The target is a DUF4430 domain-containing protein from Pontibacter, or possibly one domain of it: MNKSKSIILALTLAVTALFSFKQYEQAASKETMTVIVSNRGGNMLVNISIAGDSSSFIQKRVKAENEHDYSGALQIIKAHQDKGWQIKNSSYTTSIEPDSDQDYYLYFLLEK

The starting binder is a nanobody of 126 residues: QVQLVESGGGPVEAGGSLRLSCAASGRTFSILNMAWFRQAPGKEREFLSVLALIVNLISIADSVKGRFTMSRDPAKITVYLQMNGLKPEDTAVYYCAALRDGGEVRLSEAEEFDDWGQGTQVTVSS

Co-folded model of the target and the binder:
């Protein structure tokens, strides 16, 4: 057997194995995203973070006509859905302080 | 105007621990995020962690996850960076930064942050 052909075959198999392992690792893990909308009297702040990517933490202020107008925040959610993200879970919570405005939080867990 | 003062740096042996603190003062009501960065000689500033205050969420850079943790004092605008298992490669000036409302910002990007402390030196001996 030619030594050059054996070396080339071995290197090719090693590169293919490394590439396959990398592709498998990516395919085996689901991408997840958290989107948290904080709302204090219509001051809405959207916090977006992708699991496993600490540099992905994005914060965006969204204009709202009033404290009930979630259209801007929902538009951000929709933009992610258009890129293939699917809402897995959502929840709503509130914080009530005796002498302050009520804070509302919308939590979305998305997967792709 | 916001003033940030880091403390807790200094020399430490490899494998050791340090806890940095950053106290914010001045017009702190406008701060939405606080972060830790570091800069080694000849290198660009490196993101370490950020706390989004309104939603109480912390993100930590993958390079230090498991060794560094960020926390806050619930009573005041003070954040901490607990650094364990320190290595010589962690030698740097550590900076605290604060971000007010920036519209749309990526919280890991140093250029997004409005206010910076003077930095505290951490030196890890081998």
């Amino acid at each position: 057997m030619n030594k050059s052909k054996s070396i080339i075959l071995a290197l090719t198999l090693a590169v293919t194995a490394l590439f396959s392992f990398k592709q498998y690792e990516q395919a085996a893990s689901k991408e997840t995203m958290t989107v948290i909308v904080s709302n204090r009297g219509g001051n809405m702040l959207v916090n977006i973070s992708i699991a496993g990517d600490s540099s992905s933490f994005i914060q965006k202020r969204v204009k709202a006509e009033n404290e009930h107008d979630y259209s801007g925040a929902l538009q951000i959610i929709k933009a992610h859905q258009d890129k293939g993200w699917q809402i897995k879970n959502s929840s709503y919570t509130t914080s009530i302080e005796p002498d302050s405005d009520q804070d509302y939080y919308l939590y979305f867990l998305l997967e792709k | 105007q916001v003033q940030l003062v880091e403390s807790g740096g200094g020399p430490v042996e490899a494998g050791g621990s340090l806890r940095l603190s950053c106290a914010a003062s001045g017009r702190t009501f406008s701060i939405l995020n606080m972060a830790w960065f570091r800069q080694a000689p000849g290198k660009e500033r490196e993101f370490l962690s950020v706390l989004a205050l309104i939603v109480n969420l912390i993100s930590i850079a993958d390079s230090v996850k498991g060794r560094f943790t960020m926390s806050r004092d619930p009573a005041k605008i003070t954040v901490y960076l607990q650094m364990n298992g320190l290595k010589p490669e962690d030698t740097a000036v550590y900076y605290c930064a604060a971000l007010r409302d920036g519209g749309e910002v990526r919280l890991s990007e140093a250029e997004e942050f409005d206010d910076w402390g003077q930095g505290t030196q951490v030196t890890v001996s081998s």

Numbering runs sequentially along each chain and follows no antibody scheme. Structures and binding outcomes alike are computer predictions, not laboratory measurements.

The site consists mostly of target strands. The binder's CDR3 pairs backbone to backbone with target F57, Q59 and R61, and forms salt bridges to target K60 and R61. CDR2 covers target I36, N47, F57 and Y105, while N33 in CDR1 hydrogen-bonds to target Q59. Each round makes one change to the reference, the best design so far.

The first round changes L to Q at position 32, in CDR1, and the prediction places it far below the reference. Binder L32 only grazes target L45, Q59 and R61, yet with a polar amide there no reliable complex emerges. Such light contacts do not explain so large a loss.

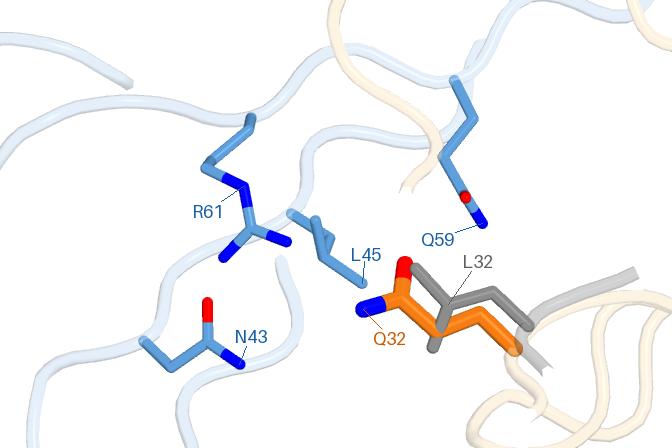
L to Q at position 32 near target N43, L45, Q59 and R61, with the old side chain gray, the new one orange and target residues blue. Each close-up shows one of several predicted models, with close polar atoms joined by dashes; the discussion ignores those that don't recur across predictions.

Introduced into CDR2, L to K at position 57 greatly impairs predicted binding. The leucine rests against target I36 and F57, and the lysine variant has no dependable docked structure. In this setting, a charged group may be a poor substitute for that nonpolar contact.

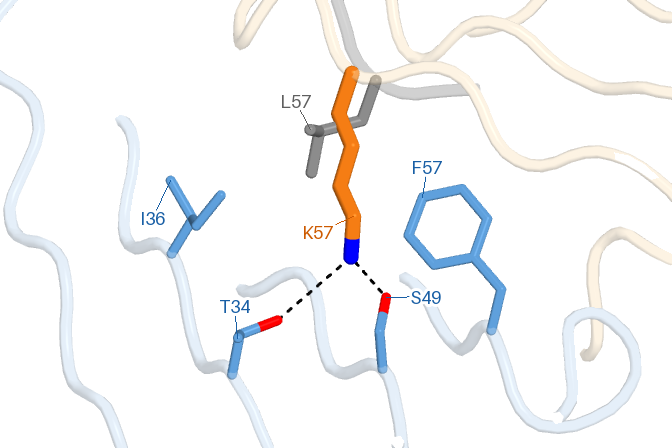
L to K at position 57, with target T34, I36, S49 and F57.

With L to I at position 32, modelled binding drops steeply. Isoleucine keeps the size and nonpolar character of the leucine beside target L45, but again the binder finds no convincing placement. Hydrophobicity alone is evidently insufficient, and branching next to the backbone may disturb the loop.

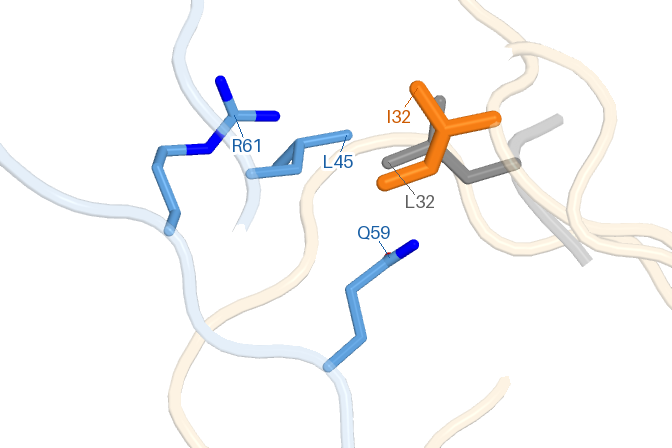
L to I at position 32, with target L45, Q59 and R61.

The variant with I to R at position 54, in CDR2, is predicted to bind far better. The isoleucine offers only a backbone hydrogen bond to target Y105. Arginine keeps it, hydrogen-bonds to both backbone and side chain of target S38 and N43, and lies against target R40 and L45. Its long reach and multiple donors appear to outweigh the nearby positive charges of target R40 and R61. This design becomes the reference.

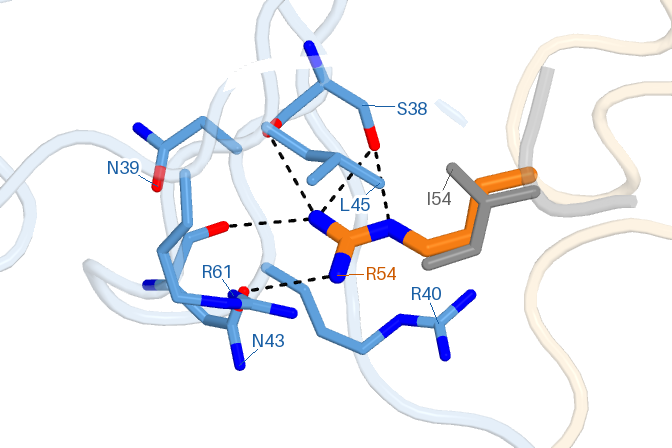
I to R at position 54, with target S38, N39, R40, N43, L45 and R61.

Evaluation of L to T at position 107, in CDR3, puts it below the reference in predicted binding. The leucine pairs with the backbone of target F57 and leans on target F57 and Q59. Threonine adds a hydrogen bond to that backbone but no longer reaches Q59. Elsewhere, contacts form with target S56, while binder V55 leaves target N47 and binder R106 loses its bond to target S55. The new polar contacts seem not to repay these losses.

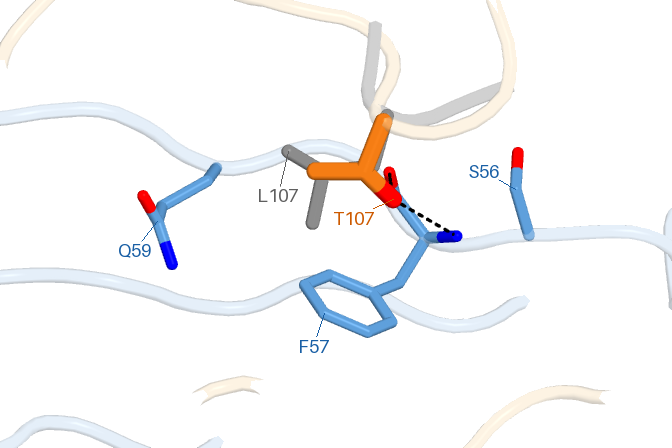
L to T at position 107, with target S56, F57 and Q59.

Changing L to G at position 32 severely weakens computed binding. In the current reference the leucine sits against target L45, whereas glycine makes no lasting contact. Binder D101 shifts toward L45 and loses its salt bridge to target R61. Together with the glutamine and isoleucine results, this suggests that leucine's particular shape helps organize the neighboring loops.

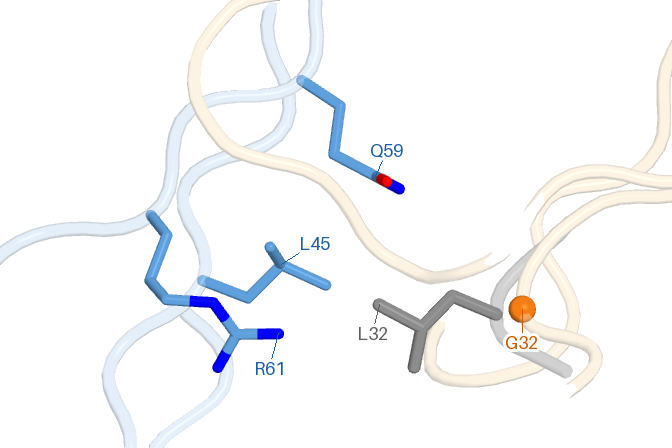
L to G at position 32, with target L45, Q59 and R61.

On changing R to K at position 54, predicted binding falls. Lysine keeps the charge and the backbone bond to target Y105, touches target S38 and gains a salt bridge to target D103. However, the hydrogen bonds to target S38 and N43 disappear, as does the packing on target R40 and L45. The flat guanidinium group therefore seems to matter beyond its charge.

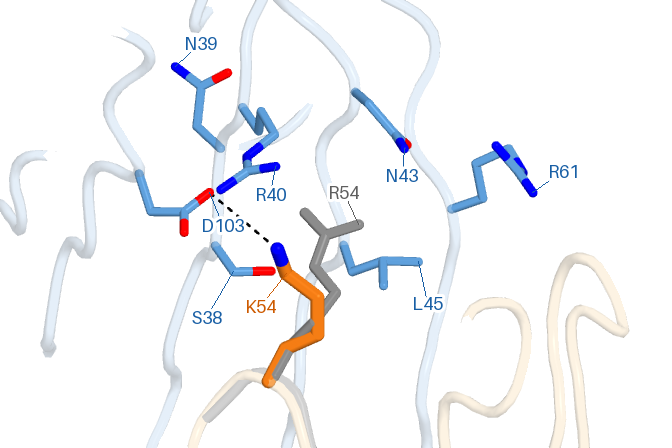
R to K at position 54, with target S38, R40, N43, L45 and D103.

Made now alongside binder R54, L to K at position 57 gives a variant expected to bind better. In this reference the leucine contacts target F57 but no longer I36. Lysine keeps the F57 contact and adds a hydrogen bond to target S49. The same change was heavily penalized in the second round, so R54 plausibly anchors the loop in a way that accommodates it. The design with R54 and K57 becomes the reference.

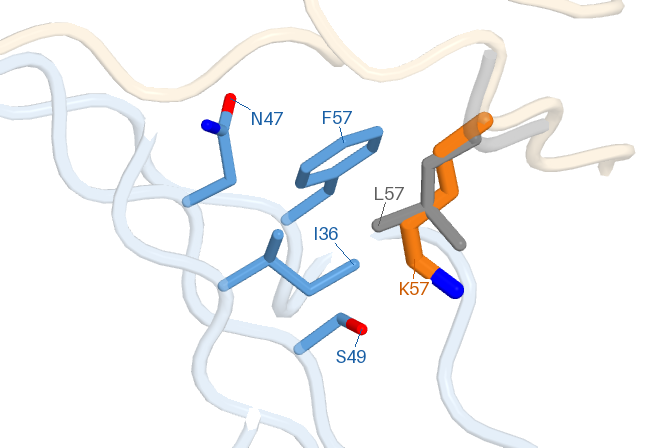
L to K at position 57, with target I36, N47, S49 and F57.

The calculation ranks E to Y at position 104, in CDR3, far below the reference. The glutamate forms a salt bridge with target K60. Tyrosine lies against target I58 and K60 but has no charge to offer. Although new hydrogen bonds appear elsewhere, to target T34 and S55, the lost ion pair probably dominates.

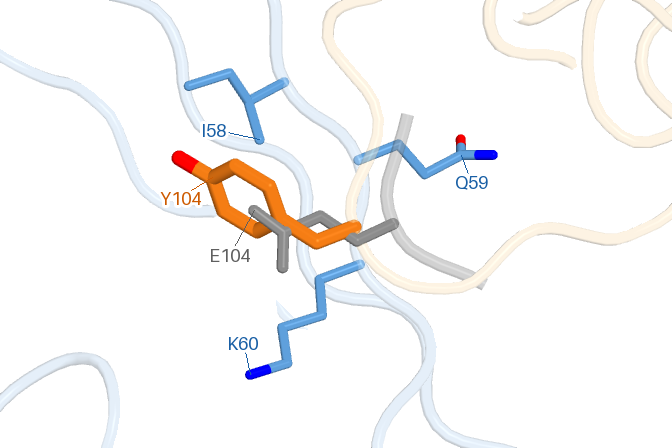
E to Y at position 104, with target I58, Q59 and K60.

Placed in the same loop, D to W at position 101 impairs modelled binding. Both side chains contact target R61, but only aspartate forms a salt bridge with it. Here too, an aromatic ring appears to be a poor exchange for a complementary charge.

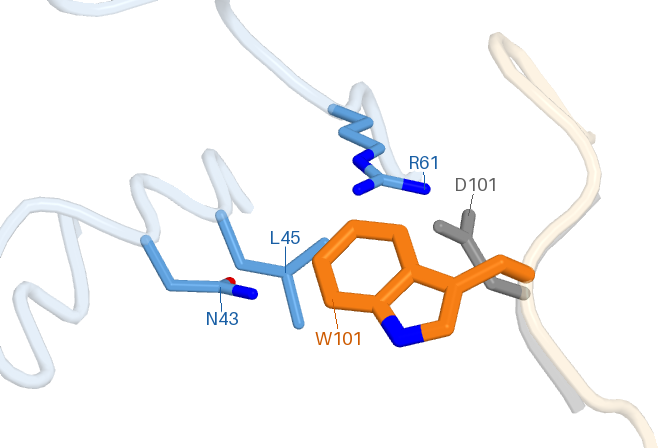
D to W at position 101, with target N43, L45 and R61.

With K to V at position 57, predicted binding holds about steady, and the reference keeps its lysine. Valine retains the contact with target F57 and gives up the hydrogen bond to target S49. That bond thus seems dispensable, and the contacts alone do not explain lysine's earlier advantage over leucine.

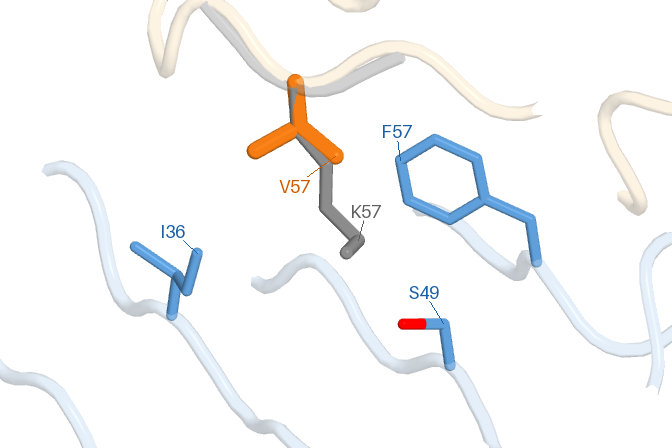
K to V at position 57, with target I36, S49 and F57.

The variant with S to G at position 59, in CDR2, is computed to bind worse. Serine rests on target F57, which glycine scarcely reaches. Binder R54 also loses its packing on target S38, and binder K57 its bond to target S49, suggesting that this small side chain helps seat the whole loop.

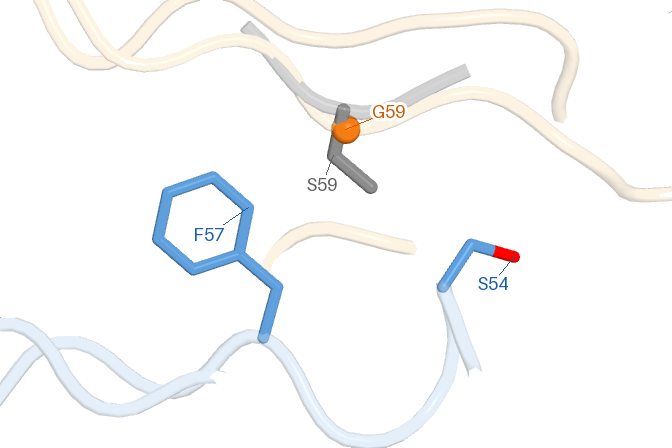
S to G at position 59, with target S54 and F57.

Assessment of R to S at position 54 leaves it far beneath the reference in predicted binding. The arginine's network around target S38 and N43 gives way to a complex too uncertain to interpret. Serine can hydrogen-bond, but is presumably too short to span these partners.

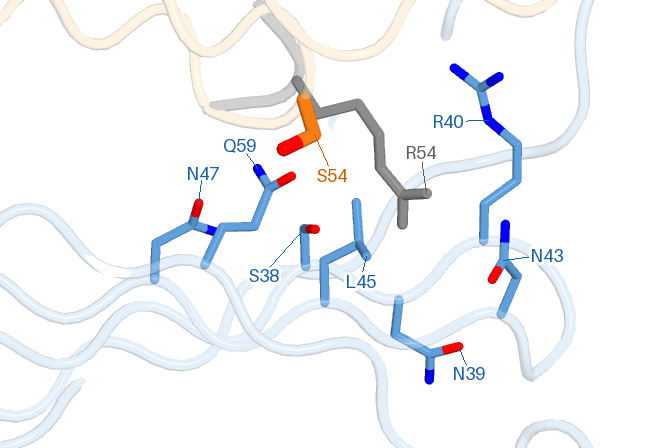
R to S at position 54, with target S38, N39, R40, N43 and L45.

Introducing R to A at position 54 sharply reduces expected binding, and no trustworthy structure results. A methyl group can supply neither the arginine's hydrogen bonds to target S38 and N43 nor its reach to target R40 and L45, consistent with an anchoring role for the full side chain.

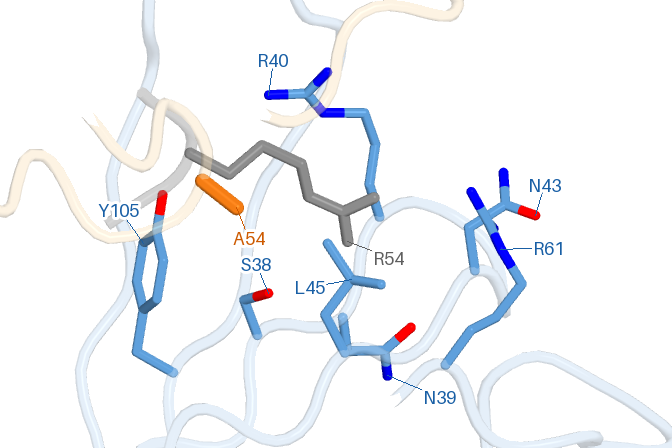
R to A at position 54, with target S38, R40, N43, L45 and Y105.

After V to S at position 55, in CDR2, modelled binding declines steeply. Valine nestles against target I36, N47 and Y105. Serine merely brushes Y105, and binder K57 loses its bond to target S49. The small polar side chain likely leaves this largely nonpolar patch unfilled.

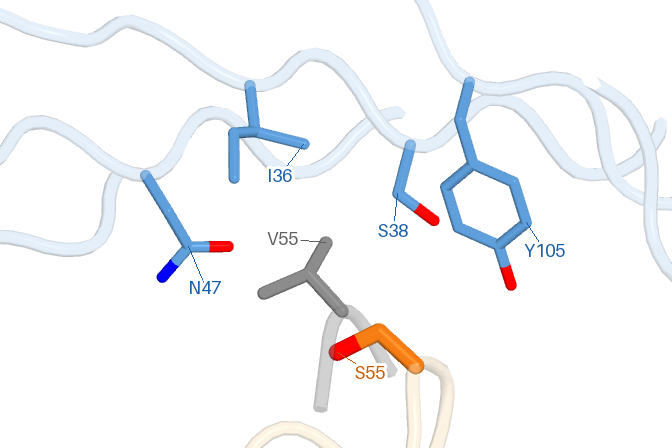
V to S at position 55, with target I36, S38, N47 and Y105.

The variant with V to P at position 55 is predicted to bind about as well as the reference, which keeps its valine. Proline covers the same target residues, I36, N47 and Y105, while the backbone hydrogen bond of binder R54 moves from Y105 to N47. Compact nonpolar bulk appears to be what counts here.

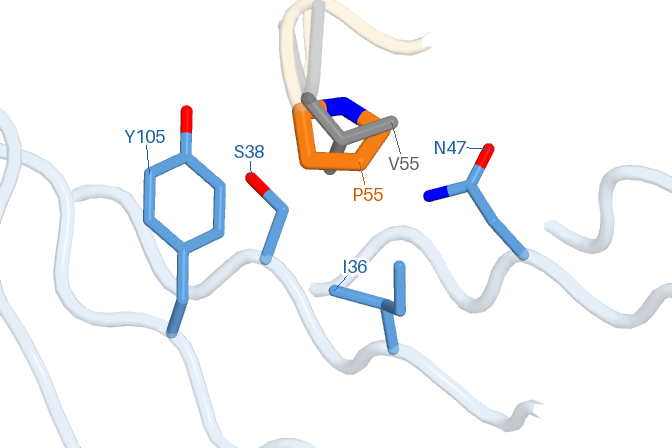
V to P at position 55, with target I36, S38, N47 and Y105.

The best design overall carries I to R at position 54 and L to K at position 57. It has a confidently modelled interface and is predicted to bind far better than the starting nanobody: QVQLVESGGGPVEAGGSLRLSCAASGRTFSILNMAWFRQAPGKEREFLSVLALRVNKISIADSVKGRFTMSRDPAKITVYLQMNGLKPEDTAVYYCAALRDGGEVRLSEAEEFDDWGQGTQVTVSS

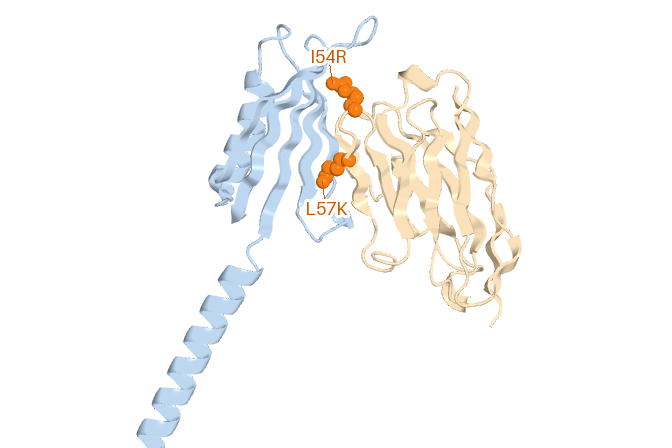
The final complex, with the target pale blue, the binder pale orange and the side chains that differ from the start as orange spheres.

Against this target, the predictions favor arginine at binder position 54, bonded to target S38 and N43. Lysine does worse there, and serine and alanine far worse. They favor a compact nonpolar residue, valine or proline, at binder position 55, over target I36, N47 and Y105. Target F57 is best served by keeping binder S59 and L107, with lysine or valine at binder position 57 once R54 is present.

Along the backbone pairing of CDR3, the predictions favor the acidic D101 and E104 opposite target R61 and K60, and in CDR1 they favor leucine at position 32 despite its modest contact. The changes to avoid are those that trade these salt bridges for aromatic rings, shrink the side chains at binder positions 54, 59 or 107, put serine at 55, or replace L32, even with its isomer.